# Designing a minibinder against a BolA family regulator

The target is a bacterial BolA family transcriptional regulator.

Target sequence: MDGKYIKDKLENIIPKTTAKVTGDGTHFEATIVSVAFEGKSTLERHKMVYSALQEEMVEDIHALSLKTFSPEEFNKE

Starting binder sequence: SWKKVAVRELKKLEKKAEKRPDGPPLEGLFRFAMILMKDLIRVARESKQPEAELEKDVESFMKFIVSVASGLPGNQIKEFIKMAKKMLAQ

All structures and binding effects described here are computed predictions, and none has been measured.

## Binder helix 2 and the surface around target Y50

What does D39N/L40H do in the binder's second helix?

Prediction: A large loss of computed binding relative to the parent sequence, meaning the best design so far. Binder D39 hydrogen-bonds to target H46 and the backbone of L66, while binder L40 rests against target T42, L43 and H46. The variant cannot be placed reliably on the target. Removing the charge at 39 or adding a polar ring at 40 could be responsible.

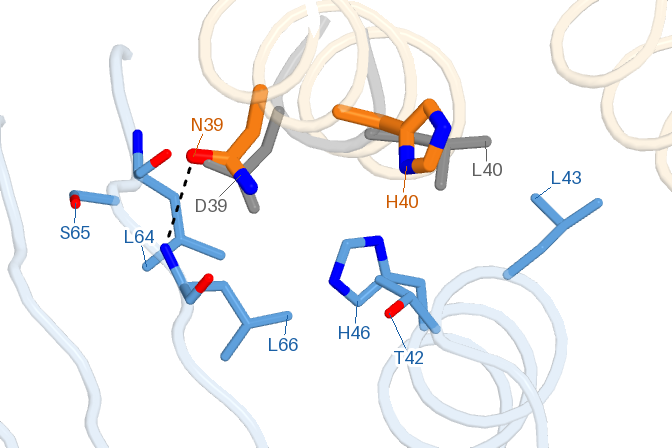
D39N/L40H near target T42, L43, H46 and L66, with old side chains in gray, new ones in orange and target residues in blue. The close-ups each come from a single predicted structure, whose polar contacts are dashed; some don't hold up in repeat predictions, and the text doesn't count them.

What if the same histidine comes with an alanine, as L36A/L40H?

Prediction: This variant is expected to be a much weaker binder. Binder L36 lies against target V49, Y50, L64 and L66, a largely hydrophobic patch that alanine would cover poorly. No dependable bound structure emerges, and since both trials include L40H, the histidine could also be the cause.

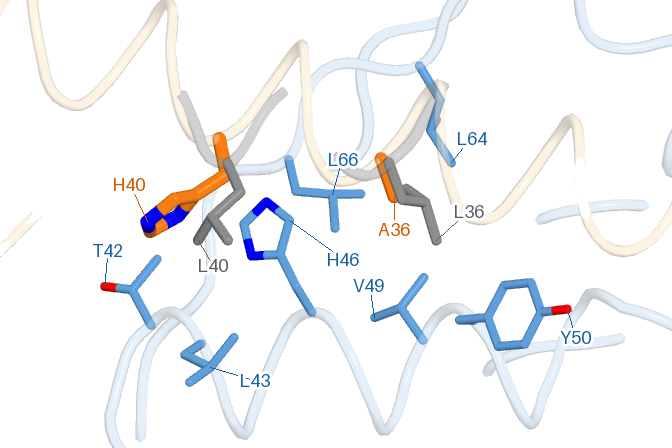
L36A/L40H laid onto the earlier design's pose, with target L43, H46, V49, Y50, L64 and L66.

How does G28L/L36V affect binding?

Prediction: A large predicted gain. Binder L28 rests on target V58, which glycine only grazed, and the shorter V36 keeps just target Y50 from leucine's patch. The binder shifts, so that its R31 hydrogen-bonds to target H62 and its I35 meets target M57, while its F32 leaves target L53 and L64. The new seating may explain the gain, though neither replacement is tested alone. Both are carried into the new parent sequence.

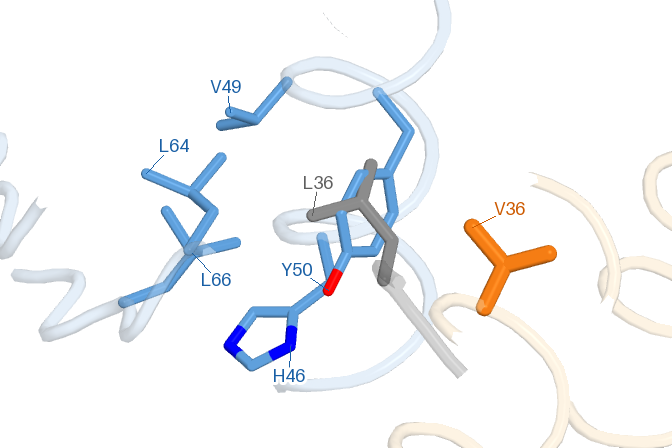
L36V beside target H46, V49, Y50, L64 and L66.

What comes of the larger side chains in L28F/F32W?

Prediction: Computed binding goes down sharply. Binder position 28 contacts target V58 either way. Binder F32 sits among target Y50, Q54, M57 and V58, whereas tryptophan retains only Y50 and M57, suggesting that its larger ring fits this surface less well.

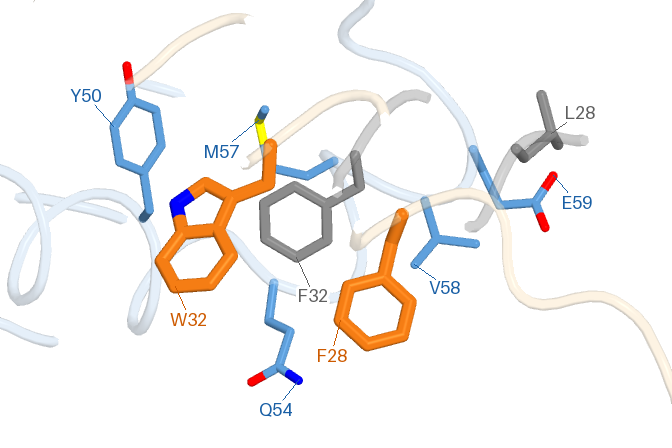
L28F/F32W with target Y50, Q54, M57, V58 and E59.

What happens when two leucines become glycines, in L28G/L40G?

Prediction: The pair is predicted to strengthen binding. Binder G28 only skims target M57 and V58, and position 40 remains marginal to target L43. Binder R31 trades its hydrogen bond to target H62 for one to the V58 backbone, while binder I35 gains contact with target H62. Removing bulk may let the helix settle more favorably, and L28 appears dispensable here. This variant becomes the parent sequence, with V36, G40 and the original G28.

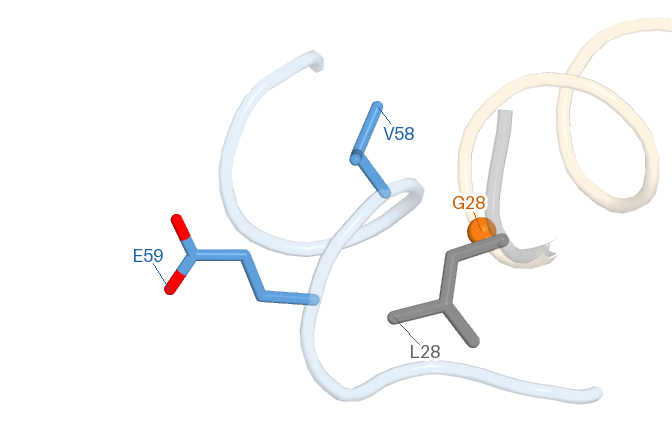
L28G next to target V58 and E59.

## The periphery and the two contacting helices

Does R20E/R45K, in a binder loop and helix 2, make a difference?

Prediction: It brings a large predicted loss. Neither position touches the target steadily, before or after. Binder R31 loses its hydrogen bond to the backbone of target I61, so the charge reversal at 20 might act indirectly, but the contacts do not explain an effect this large.

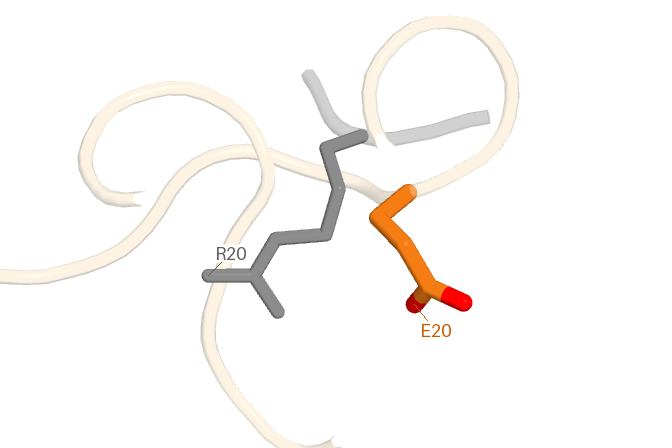
R20E, with no target residue close enough to be drawn.

How does the binder respond to F32Y/V43A?

Prediction: Binding is expected to be far weaker. The binder's ring at 32 leaves target Y50, Q54, M57 and V58 for A63, L64 and S65 as the complex rearranges, and binder R31 loses its bonds to the target backbone. Binder A43 keeps target T42 but no longer reaches L43. Either the added hydroxyl or the reduced hydrophobic contact could unsettle the earlier arrangement.

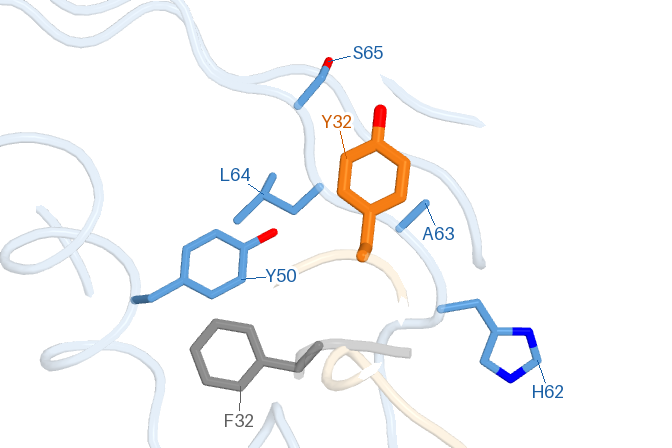
F32Y with the old binder laid onto the new pose, showing target Y50, A63, L64 and S65.

What does D57G/F64L do in helix 3?

Prediction: Computed binding goes down. Binder D57 hydrogen-bonds to target S41 and touches L43 and E44. Glycine removes a likely repulsion with E44, but also the hydrogen bond. Binder F64 spans target K47, Y50, S51 and Q54, while leucine reaches only K47 and Y50. The binder shifts as well, and the reduced coverage plausibly outweighs any relief of charge.

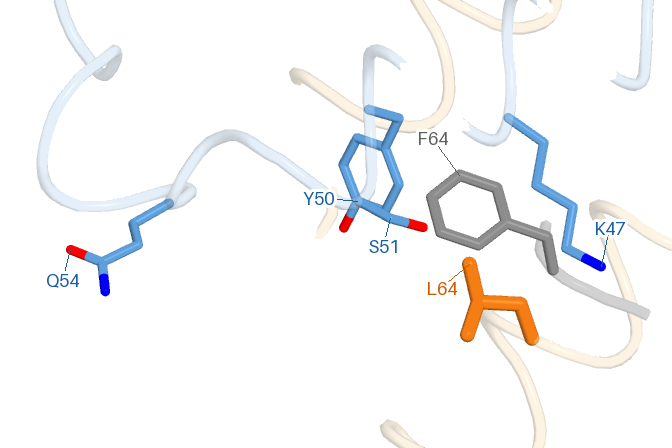
F64L against target K47, Y50, S51 and Q54.

## The early turns of binder helix 2

What follows when R31V/I35R moves an arginine one turn along the helix?

Prediction: A loss of predicted binding. Binder R31 hydrogen-bonds to the backbone of target V58 and I61 and leans on H62, whereas valine makes no lasting contact. Binder R35 bonds to the backbone of target I61 and H62, but lacks isoleucine's contact with target M57. The relocated arginine seems to compensate only in part.

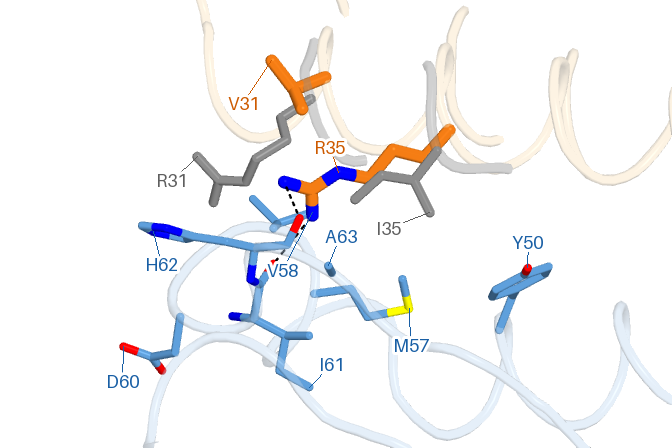
R31V/I35R with target M57, V58, I61 and H62.

How does L29R/F32W fare?

Prediction: It is expected to be a weaker binder. Binder position 29 hardly reaches target V58 with either side chain. Binder W32 holds on to target Q54, M57 and V58 but loses Y50, and binder F64 loses target Q54. As in the earlier tryptophan trial, the bigger ring covers less of phenylalanine's site, which may account for the loss.

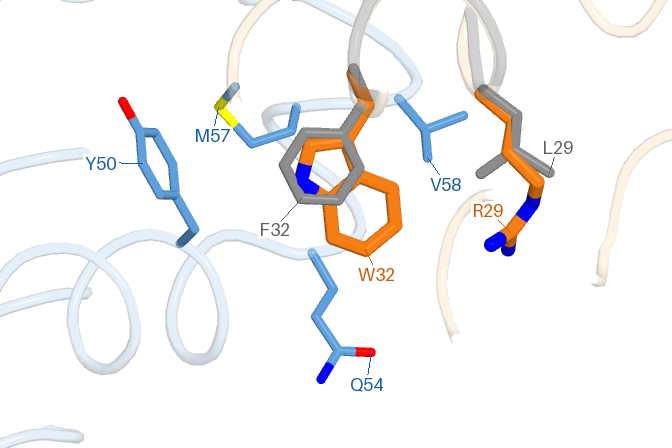
L29R/F32W beside target Y50, Q54, M57 and V58.

And L29V/F32R, at the same positions?

Prediction: These replacements are predicted to weaken binding greatly. The modelled complex is too uncertain for new contacts to be read. Since binder L29 is peripheral, the likelier cause is exchanging the F32 ring for a charged group where the target presents Y50, M57 and V58.

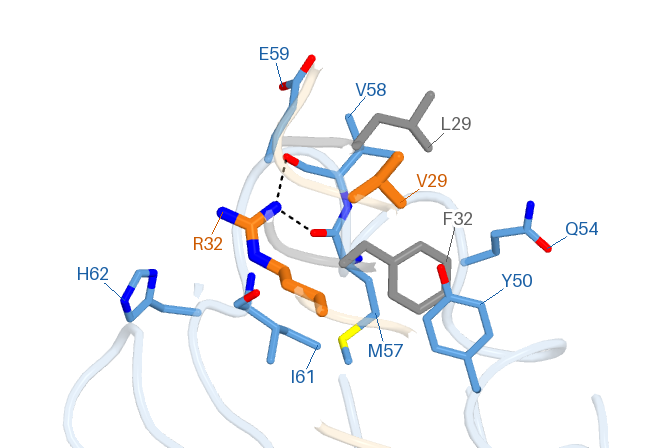
L29V/F32R with target Y50, Q54, M57 and V58.

## Binder position 39, facing target H46 and Y50

What is the effect of D39F/Q49H?

Prediction: Computed binding falls. In the parent sequence, binder D39 hydrogen-bonds to target H46 and Y50. Phenylalanine cannot make those bonds and only brushes target Y50 and L64. Binder loop position 49 stays at the fringe of target S41, so the lost polar contacts at 39 are the more plausible cause.

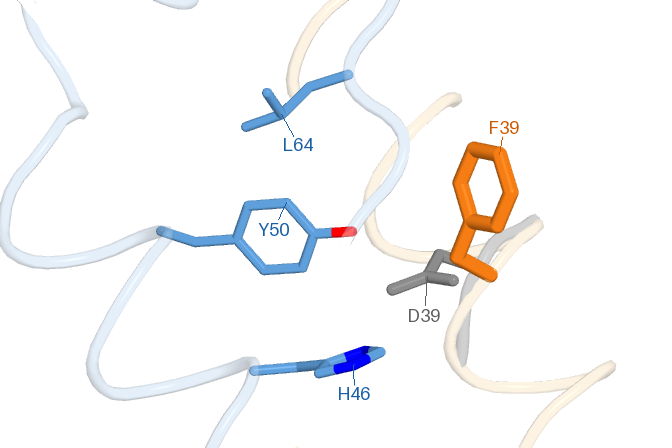
D39F near target H46, Y50 and L64.

What happens when D39L/D57H replaces two aspartates?

Prediction: A large predicted loss follows. Binder L39 forfeits the bonds to target H46 and Y50 and offers little packing in return. Binder H57 lies against target S41, L43 and E44 without hydrogen-bonding to S41. Again, removing the like charge near E44 apparently fails to offset what is lost.

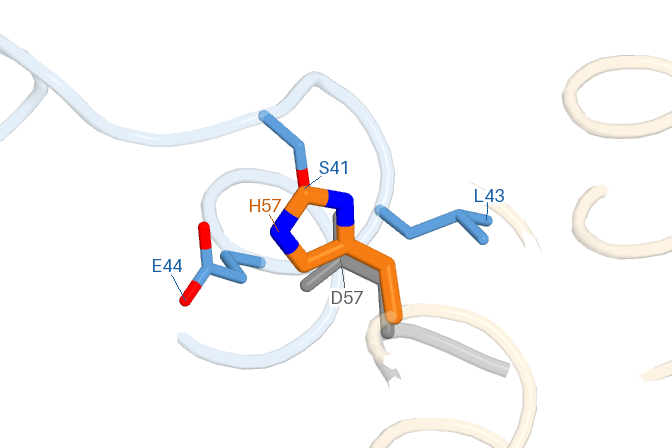
D57H with target S41, L43 and E44.

How about D39V/F64N, with one replacement on each contacting helix?

Prediction: The variant is expected to bind much more weakly. Binder V39 makes only glancing contact with target H46 and Y50, and binder N64 keeps only target K47 from the surface that F64 covered. Both replacements loosen the hold on target Y50, which may be part of the cost.

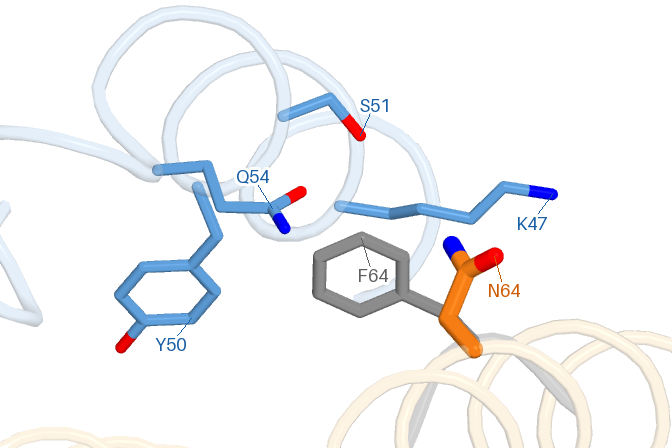
F64N beside target K47, Y50, S51 and Q54.

## The target surface from K47 to H62

What does L29M/R31L change?

Prediction: Computed binding drops steeply. Binder M29 gains contact with target V58, but L31 has no stable partner, and its side chain cannot donate arginine's hydrogen bonds. The binder moves, and its I35 parts from target M57 and H62. This is consistent with R31 helping to hold the helix in position.

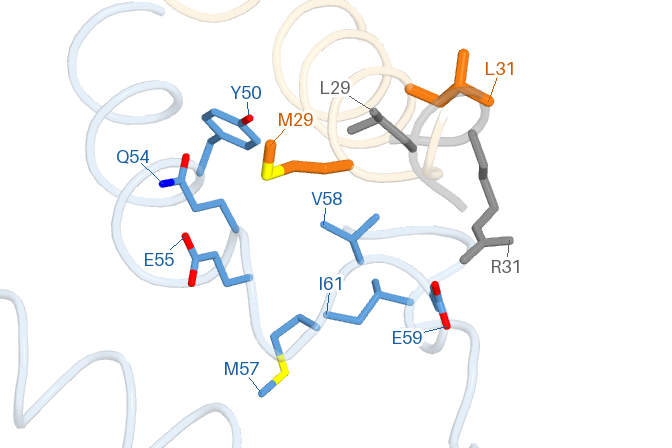
L29M/R31L with target Q54, M57, V58, E59 and I61.

How do the polar replacements G28D/V68S turn out?

Prediction: They are predicted to weaken binding substantially. Binder G28 lies just within reach of target M57 and V58, as binder V68 does of target Q54. The variant has no trustworthy placement. Aspartate may be unwelcome beside the hydrophobic V58, or serine may disturb helix 3, but such light contacts cannot settle the matter.

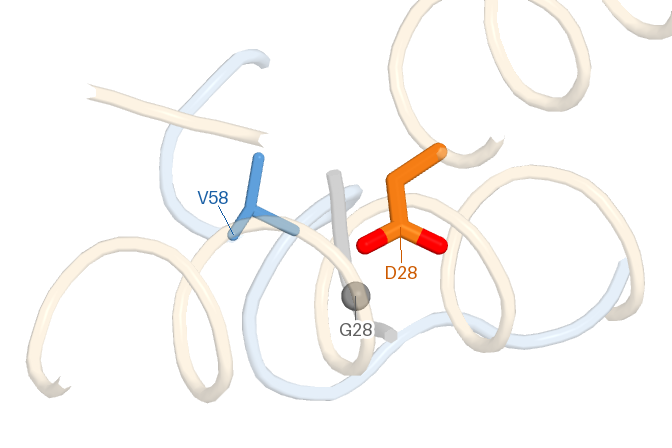
G28D laid onto the earlier design's pose, next to target V58.

What results from F64Y/E79K?

Prediction: A large loss in modelled binding. Binder Y64 still lies on target K47, Y50 and S51 and adds hydrogen bonds to S51 and Q54. However, binder R31 loses its bond to the target V58 backbone and its contact with H62, and binder F32 changes partners. Position 79, in binder helix 4, has no steady contact with the target. The new bonds may come at the expense of the fit elsewhere, though an indirect effect of E79K is possible.

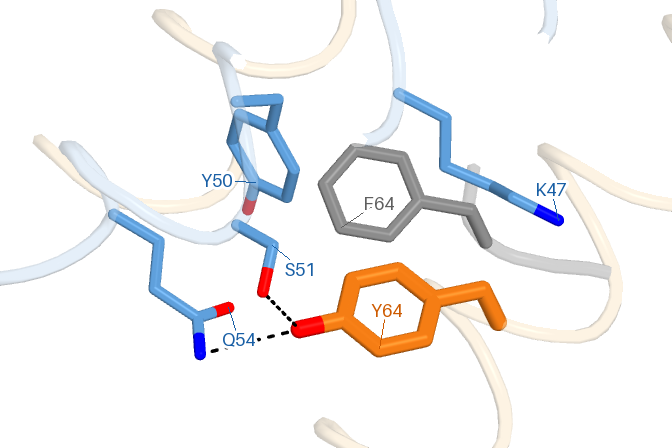
F64Y against target K47, Y50, S51 and Q54.

Where does F32Y/V36F leave the design?

Prediction: It is expected to be a far weaker binder. Binder Y32 hydrogen-bonds to the backbone of target Y50 and keeps Q54, M57 and V58. Binder F36 touches target Y50 as valine did, but binder F61 and F64 both lose that residue. Added bulk on helix 2 may crowd helix 3 away from it.

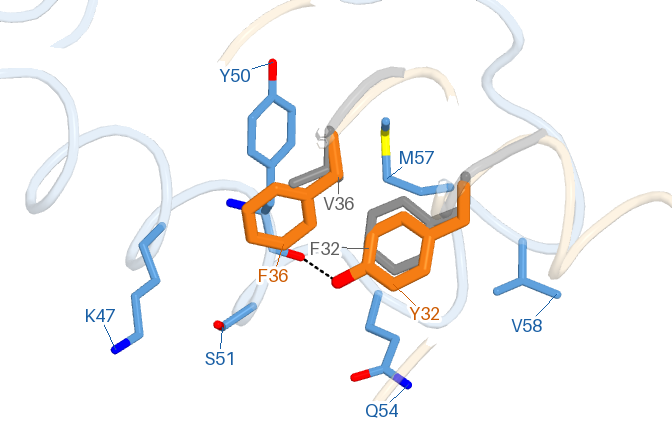
F32Y/V36F with target Y50, Q54, M57 and V58.

What does R31I/G40Q do?

Prediction: Computed binding goes down greatly. Binder Q40 gains contact with target L43, but I31 retains none of arginine's interactions. Binder I35 also loses target H62, and binder D39 loses its hydrogen bond to target Y50. The missing arginine is a likely contributor, although renewed bulk at 40 may matter too.

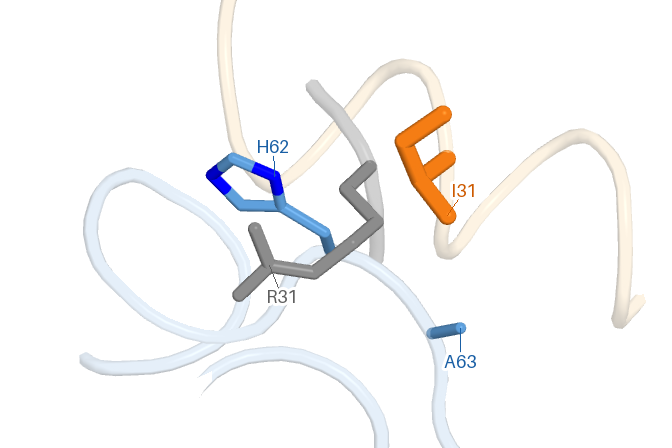
R31I with the old binder laid onto the new pose, showing target H62 and A63.

## The interface as a whole

The best design differs from the start by L36V/L40G, since G28L is later reversed. It is expected to be a much stronger binder, and its interface is modelled with confidence.

Final binder sequence: SWKKVAVRELKKLEKKAEKRPDGPPLEGLFRFAMIVMKDGIRVARESKQPEAELEKDVESFMKFIVSVASGLPGNQIKEFIKMAKKMLAQ

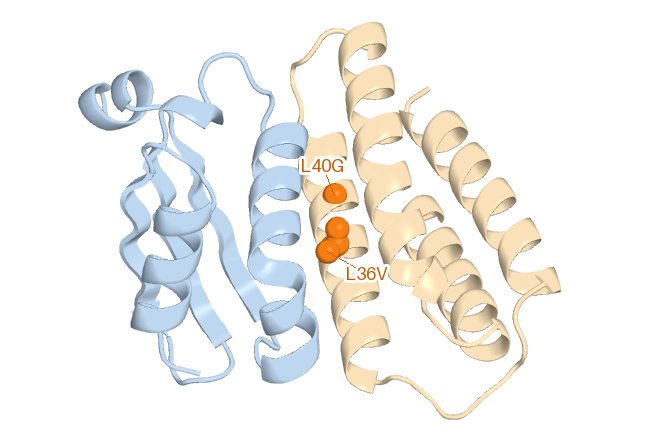
The final complex, with the target in pale blue, the binder in pale orange and the side chains that differ from the start as orange spheres.

The predictions favor a binder that surrounds target Y50 with hydrophobic side chains: F32 and V36 from helix 2, and F61 and F64 from helix 3. Aliphatic residues extend this surface, with binder I35 on target M57 and H62, and binder V43 on target T42 and L43.

They also favor specific polar partners. Binder R31 bonds to the backbone of target V58 and I61, binder D39 to target H46 and Y50, and binder D57 to target S41. Binder S60 bonds to target K47, although, like F61, it is never varied. Glycine appears to suit binder positions 28 and 40.

Every trial combines two replacements, so lessons about single positions are inferences. With that caution, the predictions argue against hydrophobic residues at binder positions 31 and 39, a bulky ring at 36, and exchanging the phenylalanines at 32 and 64, even for tyrosines that add hydrogen bonds.